# Working an acidic, greasy groove on *Clostridium tetani* YbeY with a nanobody

The target is the endoribonuclease YbeY from *Clostridium tetani*, an enzyme of bacterial RNA processing. The site poses a mixed chemical problem. Strands and a loop offer a greasy surface of isoleucine, valine, phenylalanine and methionine, but acidic side chains are scattered through it and along the neighbouring helices, with one arginine nearby. A binder has to fill the greasy parts without burying unpaired charge or pushing acid against acid.

Target sequence: MIYIDNRQNKIKAQEDLDKLINEIIDYALKKEEVDIGYEISVIYVDNEIIKEINNDTRGINKETDVLSFPMLEYPKGRVFSESYREYSFGVEYLNEGNLVLGDIVLSLEKALEQSKEYNHSFLREVCYLVVHSVLHLLGYDHIDEEEKVIMRKKEEEILESFNISRG

Starting nanobody sequence: QVQLVESGGGLVQPGGSLRLSCAASRSLGRNYRMGWYRQAPGKERESVASHILYLPERYADSVKGRFTISRDNAKNTVYLQMNSLKPEDTAVYYCTTQKYGYGTTSWGQGTQVTVSS

In silico complex, binder last:
């Protein structure tokens, strides 16, 4: 189950944006071996709202493009498929029978700015940021160089499967 | 461990209003999801409303437009404002909290809401 909540009015979202985000999240989770019913929330904000959230949650009073809030704990260097595949979750992990994986806060305003800066479509930028965030919810990180390479490879595999050009 | 205490339940006529409160035993800060669930007699427990961080995230379709979740961080309290109450809103209402990175939920003991003539 993917919940999308629009909390901004600066960017008029294209008709199929929510549908595309639903499809790419579901694809990424299946590829990462999430075989249980799940819950993810995606909140669309602007630069002002995401700056406030970034300050409140990380102590950083700056805009950013996306924030990811994993619900599950991951052992250092491990991801969902290594830690939780076929794991038996008790009811305390579930919301109406669905595993709560976490929450994504996405600035559509920043995504539009970055799409122009990188010379590719708005939809491509949003899809990239969503995939990036989903991998964070599953325990991927990019602290060191080896992690960056692994995560980047996964992002590109997912985006290519959706025929999203690198621009 | 966070302890949660609900209050504000009671008997109310159809069309009436109630405000539920949920006091946390300690500061919840920015790293908590908060929510309200309810369980009617003979039914499974269902989600009513939730916060992501400090932003309202979701309402059940059956309460959309009638219920409002809010949060007072200074008081470590979450509220559920219930307007235009209907007999089908009769249930025990539970407050929940879930800390990011822990994966587990804490529950209050519940407060009864009865909507009857």
């Amino acid at each position: 189950m993917i919940y999308i909540d629009n909390r901004q009015n600066k960017i008029k979202a294209q008709e199929d944006l929510d549908k595309l985000i639903n499809e790419i999240i579901d694809y990424a989770l299946k590829k990462e071996e999430v075989d249980i019913g799940y819950e993810i929330s995606v909140i669309y904000v602007d630069n002002e709202i995401i700056k406030e959230i970034n300050n409140d949650t990380r102590g950083i009073n700056k805009e950013t493009d996306v924030l990811s809030f994993p619900m599950l704990e991951y052992p250092k260097g491990r991801v969902f498929s290594e830690s939780y595949r076929e794991y038996s979750f008790g009811v305390e992990y579930l919301n109406e029978g669905n595993l709560v994986l976490g929450d994504i806060v996405l600035s559509l305003e920043k995504a539009l700015e970055q799409s122009k800066e990188y010379n590719h479509s708005f939809l491509r930028e949003v899809c990239y940021l969503v995939v990036h965030s989903v991998l964070h919810l599953l325990g991927y990180d990019h602290i060191d160089e080896e992690e960056k390479v692994i995560m980047r490879k996964k992002e590109e595999e997912i985006l290519e499967s959706f025929n999203i050009s690198r621009g | 461990q966070v302890q949660l205490v609900e209050s504000g339940g009671g008997l109310v006529q159809p069309g009436g209003s109630l405000r539920l409160s949920c006091a946390a035993s300690r500061s919840l800060g920015r790293n908590y999801r908060m929510g309200w669930y309810r369980q009617a007699p003979g039914k499974e427990r269902e989600s009513v409303a939730s916060h992501i961080l400090y932003l309202p995230e979701r309402y059940a379709d059956s309460v959309k437009g009638r219920f409002t979740i809010s949060r007072d961080n200074a008081k470590n309290t979450v509220y559920l404002q219930m307007n235009s109450l209907k007999p089908e809103d009769t249930a025990v209402y539970y407050c929940t909290t879930q800390k990011y990175g822990y994966g587990t939920t804490s529950w209050g003991q519940g407060t009864q809401v009865t909507v009857s003539s």

Every structure here, and every stated effect on binding, comes from computation, not from a laboratory measurement. Nanobody residues are numbered sequentially along the chain, not by an antibody scheme.

In the starting model, binder Arg33 (CDR1) pairs with target Glu39 and Asp103. CDR2 lays Ile52 and Leu53 against target Ile43 and Phe69. CDR3 runs along target Pro70 and Met71, largely through backbone hydrogen bonds, with Tyr100 over Phe69, Met71 and Asp103.

## Round 1: Tyr54→Gln/Glu57→Thr

Both substitutions sit in CDR2. Tyr54 packed on target Asp56 and hydrogen-bonded to it, while Glu57 made only glancing contact with target Asp5 and Arg7. Binding of this binder to the target, given the two changes, was predicted to rise, and the pair entered the working design. Gln54 still packed on Asp56 but lost the hydrogen bond; Thr57 gained a backbone hydrogen bond to Arg7. Removing an acid from beside Asp5 may have helped, but the two effects were not separated.

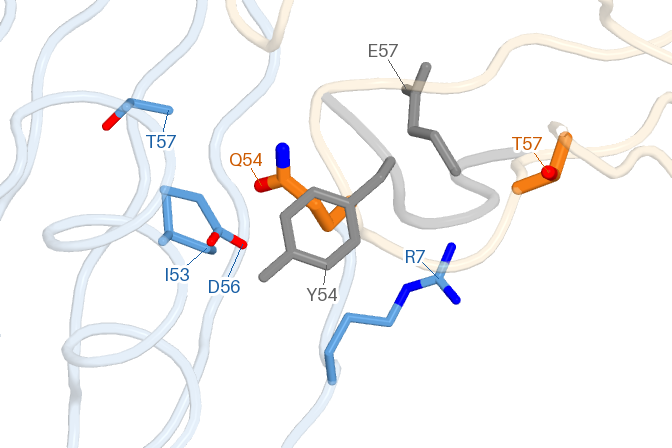
Tyr54→Gln/Glu57→Thr, with the old side chains gray, the new ones orange, and target residues Arg7, Ile53, Asp56 and Thr57 blue. The close-ups each come from a single predicted structure, whose polar contacts are dashed; some don't hold up in repeat predictions, and the text doesn't count them.

## Round 2: Leu53→Asp

Leu53, in CDR2, packed on target Phe69. In the Leu53→Asp variant, the modelled interaction with the target was severely weakened, so the working design stayed as it was. The new side chain never settled into a dependable position. The likely reason is polarity: a charged carboxylate is a poor replacement for a greasy side chain facing an aromatic ring.

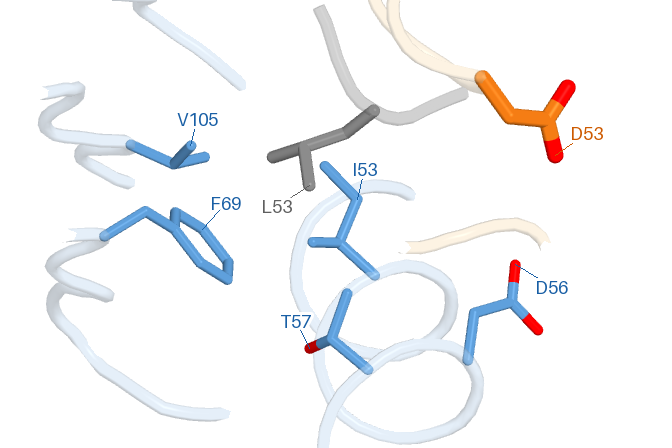
Leu53→Asp, shown with target residues Asp56, Phe69 and Val105 among its neighbours.

## Round 3: Gln98→Leu/Lys99→Gly

These neighbours sit in CDR3. Gln98 packed on target Met71 and Val100; Lys99 only grazed Met71. The binder with both substitutions was predicted to be a far weaker hit than the running best, and it was set aside. Neither new residue could be placed with confidence, so the contacts do not say which change did the harm.

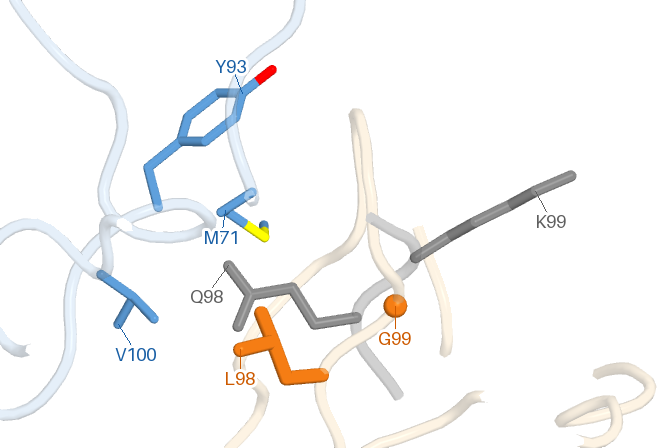
Gln98→Leu/Lys99→Gly, shown with target residues Met71, Tyr93 and Val100.

## Round 4: Arg30→Tyr

Arg30, in CDR1, packed on target Asp56 and formed a salt bridge with it. After Arg30→Tyr, the binder was predicted to hold on to the target more tightly than the previous working design did, and tyrosine was carried forward. Tyr30 packed on both Asp56 and target Thr57. The broad aromatic ring probably made up for the lost charge pairing.

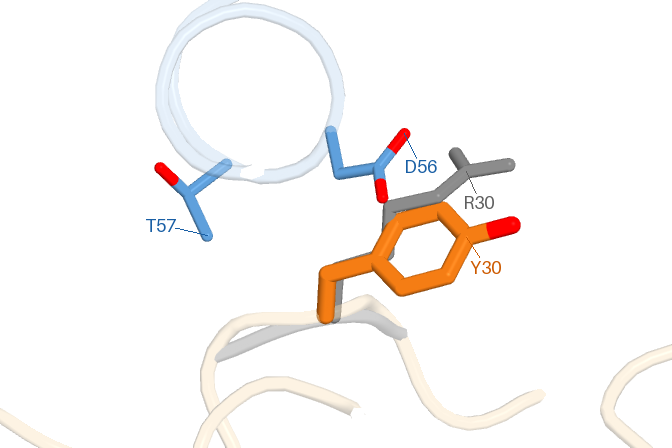
Arg30→Tyr, shown with target residues Asp56 and Thr57.

## Round 5: Leu53→Ile/Tyr100→Asn

Leu53 again packed on target Phe69. Tyr100, in CDR3, packed on Phe69, Met71 and Asp103 and hydrogen-bonded to Asp103. Together, Leu53→Ile/Tyr100→Asn was predicted to weaken binding greatly, and the working design was kept. Neither replacement had a reliable position in the model. Asparagine is smaller and lacks the aromatic ring, which may have mattered, but the isoleucine came with it and the blame cannot be divided.

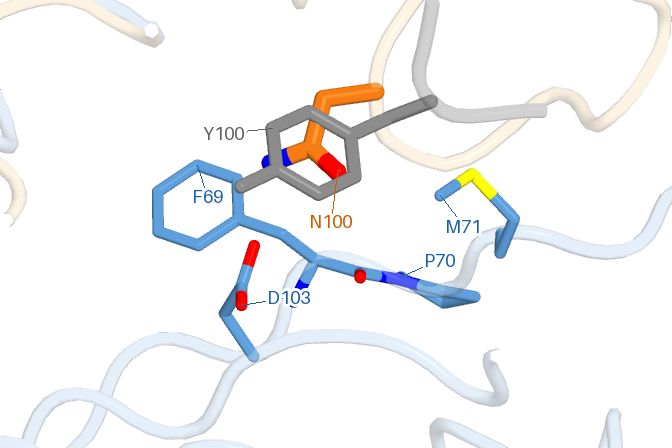
Tyr100→Asn, shown with target residues Phe69, Pro70, Met71 and Asp103.

## Round 6: Arg33→Lys/Leu53→Ile

Arg33, in CDR1, bridged target Glu39 and Asp103 and packed on Met71; Leu53 packed on Phe69. When it came to this pair, predicted binding got worse, and the working design did not change. Lys33 kept both salt bridges but not the Met71 packing. The binder's new Ile53 packed on target Ile53 and Phe69. Lysine's slimmer end group may explain the lost packing, though the round cannot say which substitution cost more.

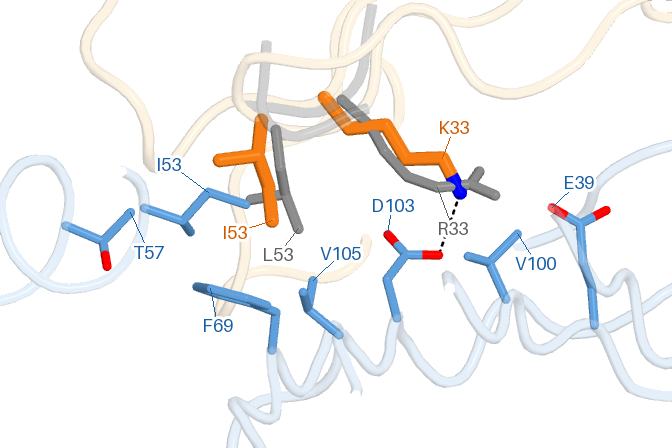
Arg33→Lys/Leu53→Ile, shown with target residues Glu39, Phe69, Val100 and Asp103 among others.

## Round 7: Ile52→Val

Ile52, in CDR2, packed on target Ile43 and Asp103. Binding of this binder to the target, given Ile52→Val, was predicted to stay level, and isoleucine was retained. Val52 touched the same two residues. Valine is a little smaller but just as greasy, which probably explains the tolerance.

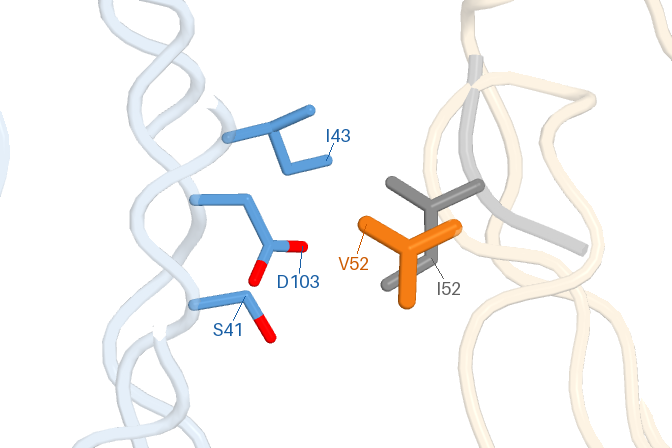
Ile52→Val, shown with target residues Ser41, Ile43 and Asp103.

## Round 8: Ile52→Thr

The same residue, with the same contacts to target Ile43 and Asp103, was next replaced by threonine. In the Ile52→Thr variant, the modelled interaction with the target was drastically weakened, and isoleucine stayed. Thr52 kept Asp103 but lost Ile43. Farther away, binder Tyr37 and Ser47 lost hydrogen bonds to target Asn95 and Glu96. Threonine is close to valine in size, so its polarity is the likelier problem.

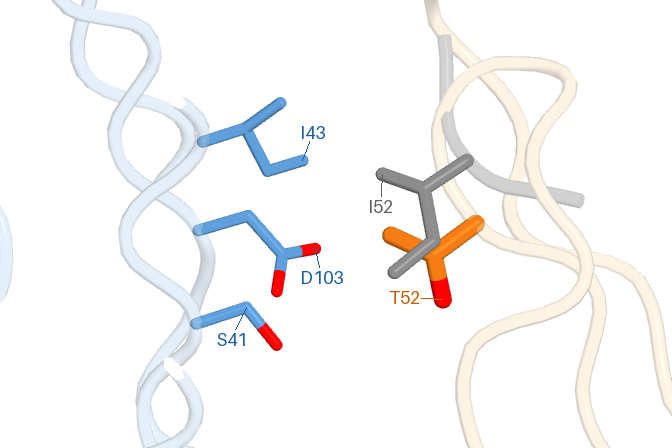
Ile52→Thr, shown with target residues Ser41, Ile43 and Asp103.

## Round 9: Gly103→Ala

Gly103, in CDR3, exchanged backbone hydrogen bonds with target Met71. The binder with Gly103→Ala was predicted to be a weaker hit than the running best, and glycine was kept. Ala103 preserved those hydrogen bonds and added packing on target Tyr93, but nearby Tyr102 lost its own backbone hydrogen bonding with Met71, and Thr104 lost its packing on Glu92. Even one extra methyl group may be too bulky here.

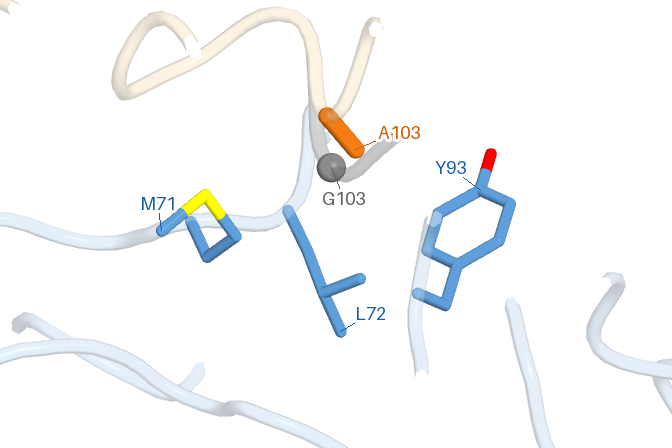
Gly103→Ala, shown with target residues Met71, Leu72 and Tyr93.

## Round 10: Pro56→Val

Pro56, in CDR2, offered target Arg7 a backbone hydrogen bond. After Pro56→Val, the binder was predicted to hold on to the target more tightly than the previous working design did, and valine was adopted. Val56 packed on Asp5, Arg7 and Ile43, while binder Tyr30 gained a hydrogen bond to target Glu52. The hydrogen bonds from Tyr37 to Asn95 and from Ser47 to Glu96 disappeared, as they had with Thr52, so their loss alone need not be damaging. Greasy contact with Ile43 is a plausible source of the gain.

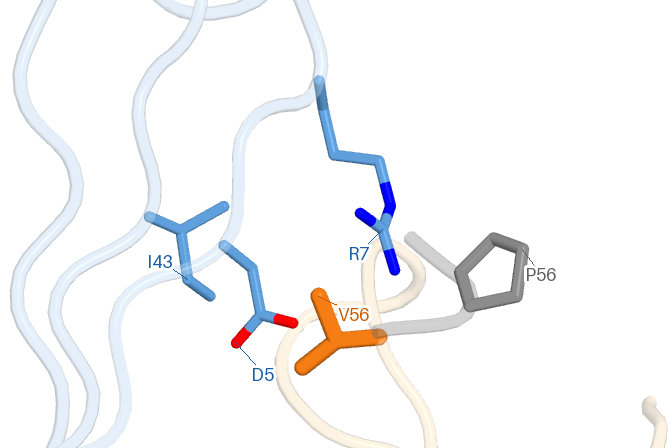
Pro56→Val, shown with target residues Asp5, Arg7 and Ile43.

## Round 11: Gln98→Arg/Thr105→Ile

Both positions are in CDR3. Gln98 packed on target Met71 and hydrogen-bonded to the backbone of Glu92; Thr105 packed on Glu92. Together, the substitutions were predicted to leave binding about unchanged, and neither was carried forward. Arg98 kept both contacts and added packing on Tyr93, and Ile105 still packed on Glu92. The preserved contacts fit the level result.

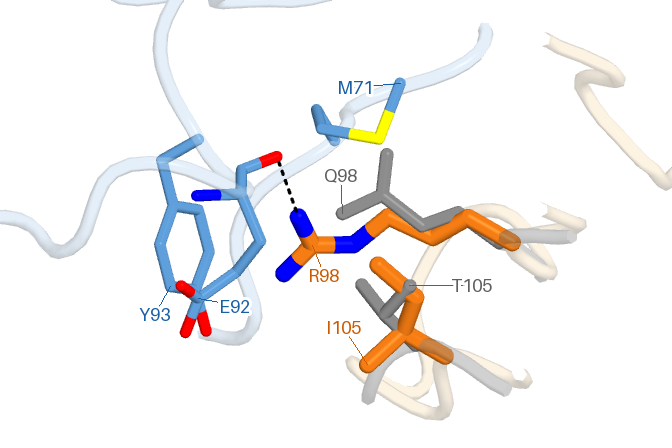
Gln98→Arg/Thr105→Ile, shown with target residues Met71, Glu92 and Tyr93.

## Round 12: Val56→Lys

Val56 packed on target Asp5, Arg7 and Ile43. When it came to Val56→Lys, predicted binding got worse, and valine stayed. Lys56 still touched Asp5 and Ile43 but no longer Arg7. Neighbouring Arg58 exchanged its salt bridge with Asp5 for one with Glu39 and lost a hydrogen bond to Ser41. A second positive charge near Arg7 was probably unwelcome.

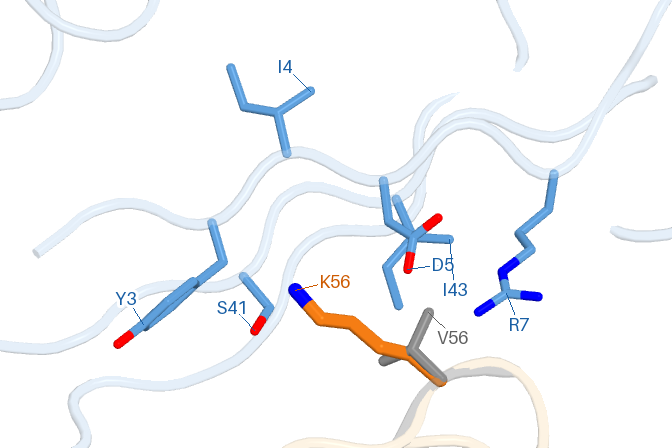
Val56→Lys, shown with target residues Asp5, Arg7, Ser41 and Ile43 among others.

## Round 13: Gly101→Arg

Gly101, in CDR3, shared backbone hydrogen bonds with target Pro70. Binding of this binder to the target, given Gly101→Arg, was predicted to stay about level, and glycine was kept. Arg101 retained the backbone link, packed on Pro70 and added a hydrogen bond to the backbone of Ser68. The contacts do not explain why these additions brought no predicted gain.

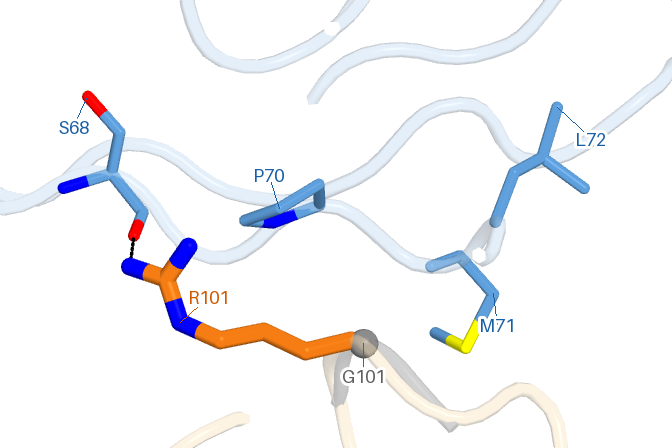
Gly101→Arg, shown with target residues Ser68, Pro70, Met71 and Leu72.

## Round 14: Ile52→Tyr/Tyr100→Val

In the current model Ile52 packed on target Asp103, while Tyr100 covered Phe69, Met71 and Asp103 and hydrogen-bonded to Asp103. In the Ile52→Tyr/Tyr100→Val variant, the modelled interaction with the target was very much weakened, and the working design stood. Neither new side chain had a trustworthy placement. Valine cannot replace tyrosine's hydrogen bond, but the added bulk at 52 could be equally to blame.

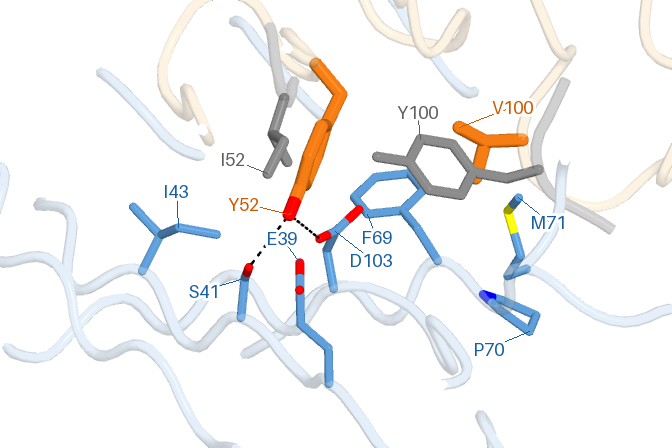
Ile52→Tyr/Tyr100→Val, shown with target residues Ile43, Phe69, Met71 and Asp103 among others.

## Round 15: Thr105→Ile

Thr105 packed on target Glu92, and here it was changed alone. The binder with Thr105→Ile was predicted to be a comparable hit to the running best, so threonine was retained. Ile105 kept the packing and gained backbone hydrogen bonding with Glu92. Elsewhere, Tyr30 lost its contacts with Glu52, while Arg33 gained a hydrogen bond to Ser41. These shifts may roughly cancel.

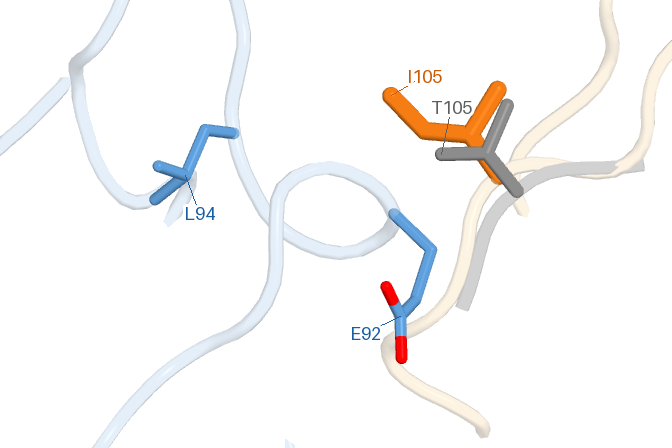
Thr105→Ile, shown with target residues Glu92 and Leu94.

## Round 16: Leu55→Trp

Leu55, in CDR2, packed on target Ile43 and Ile53 and made a backbone hydrogen bond to Arg7. After Leu55→Trp, the binder was predicted to hold on to the target more loosely than the working design did, and leucine stayed. Trp55 packed on Arg7, Ile49 and Ile53 but lost Ile43 and the backbone hydrogen bond, and Val56 lost its contact with Arg7. The larger side chain probably fits less well here.

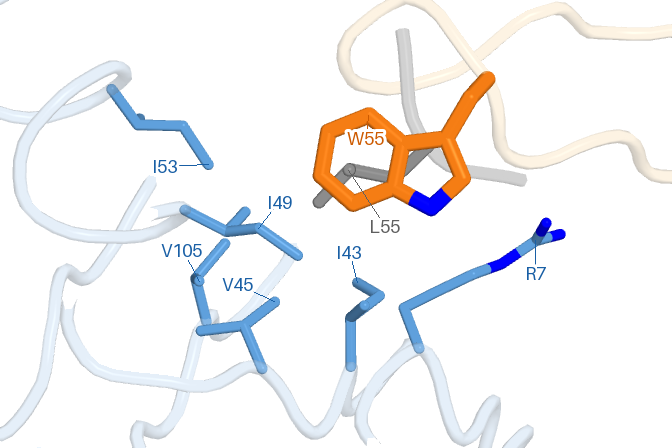
Leu55→Trp, shown with target residues Arg7, Ile43, Ile49 and Ile53 among others.

## Round 17: Leu53→Ile/Arg58→Gly

Leu53 packed on target Phe69. Arg58, at the end of CDR2, packed on Tyr3, paired with Asp5 and hydrogen-bonded to Ser41. This double substitution was predicted to weaken binding severely, and the working design was unchanged. The binder's Ile53 reached Ile43, Phe69, Asp103 and Val105, whereas Gly58 had no lasting contact with the target. Losing arginine's charge beside Asp5 is the likelier cause, though the pair was never split.

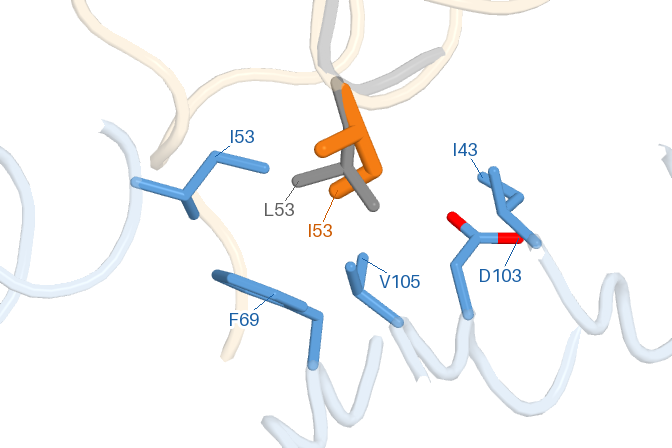
Leu53→Ile, shown with target residues Ile43, Ile53, Phe69, Asp103 and Val105.

## Round 18: Tyr100→Asp

Tyr100 packed on target Phe69, Met71 and Asp103 and hydrogen-bonded to Asp103. When it came to Tyr100→Asp, predicted binding got worse, and tyrosine stayed. Asp100 touched only Phe69; Leu53 picked up a contact with Asp103. Placing an acid near the target's own Asp103 probably introduced repulsion, on top of the lost ring.

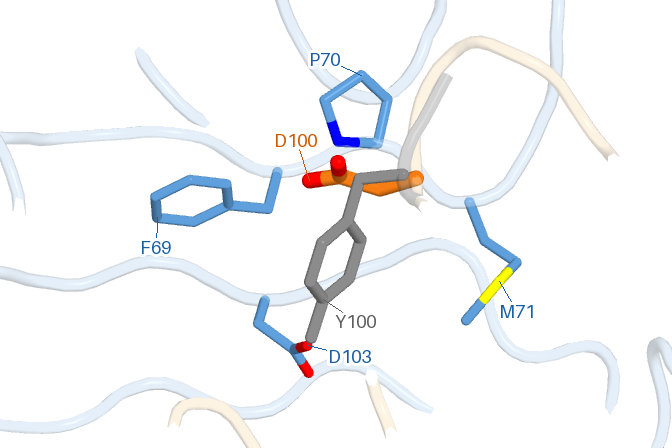
Tyr100→Asp, shown with target residues Phe69, Pro70, Met71 and Asp103.

## The best design

The overall best is the design from round 10, which combines Arg30→Tyr, Tyr54→Gln, Pro56→Val and Glu57→Thr. Its predicted binding is far better than that of the starting nanobody.

Final nanobody sequence: QVQLVESGGGLVQPGGSLRLSCAASRSLGYNYRMGWYRQAPGKERESVASHILQLVTRYADSVKGRFTISRDNAKNTVYLQMNSLKPEDTAVYYCTTQKYGYGTTSWGQGTQVTVSS

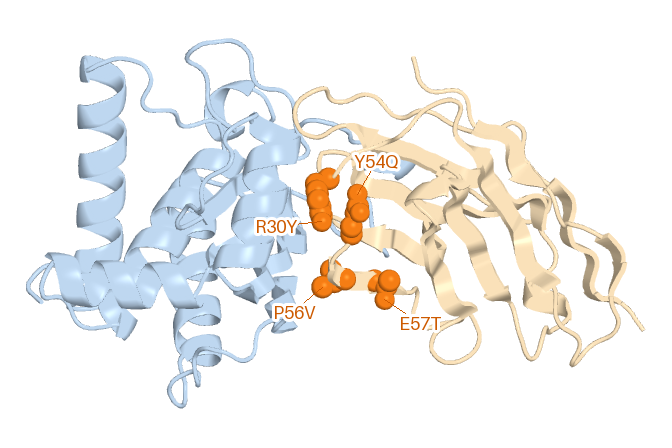
The whole final complex, with the target pale blue, the binder pale orange, and the side chains that differ from the start as orange spheres.

## What this target wants from a binder

The predictions favor a greasy CDR2. Position 52 should be a branched, nonpolar side chain: isoleucine and valine were equivalent, while threonine was very costly. Position 53 should face target Phe69 without charge. Leucine is the safe choice there, since isoleucine was tried only alongside other changes. Position 55 favors leucine over tryptophan, and position 56 favors valine over both proline and lysine, next to target Ile43 and Arg7.

Around that core, the target's acids call for well-placed partners. Arg33 meets Glu39 and Asp103, and Arg58 meets Asp5. Both look worth keeping, although each was altered only as part of a pair. Tyr100 serves Phe69, Met71 and Asp103 together; aspartate was worse there, and asparagine and valine failed only in combination with other changes. At position 30, tyrosine was favored over arginine despite the acidic surroundings, so positive charge is not automatically the best answer to an acid. Gln54 and Thr57 were favored as a pair, with their separate shares unknown.

In CDR3, the backbone does much of the work. Position 103 favors glycine, whereas position 101 tolerated arginine and position 105 tolerated isoleucine. Position 98 accepted arginine alongside that isoleucine, but leucine there, paired with glycine at 99, did badly. The predictions advise against acids at 53 and 100, polarity at 52, lysine at 56, and extra bulk at 55 or 103.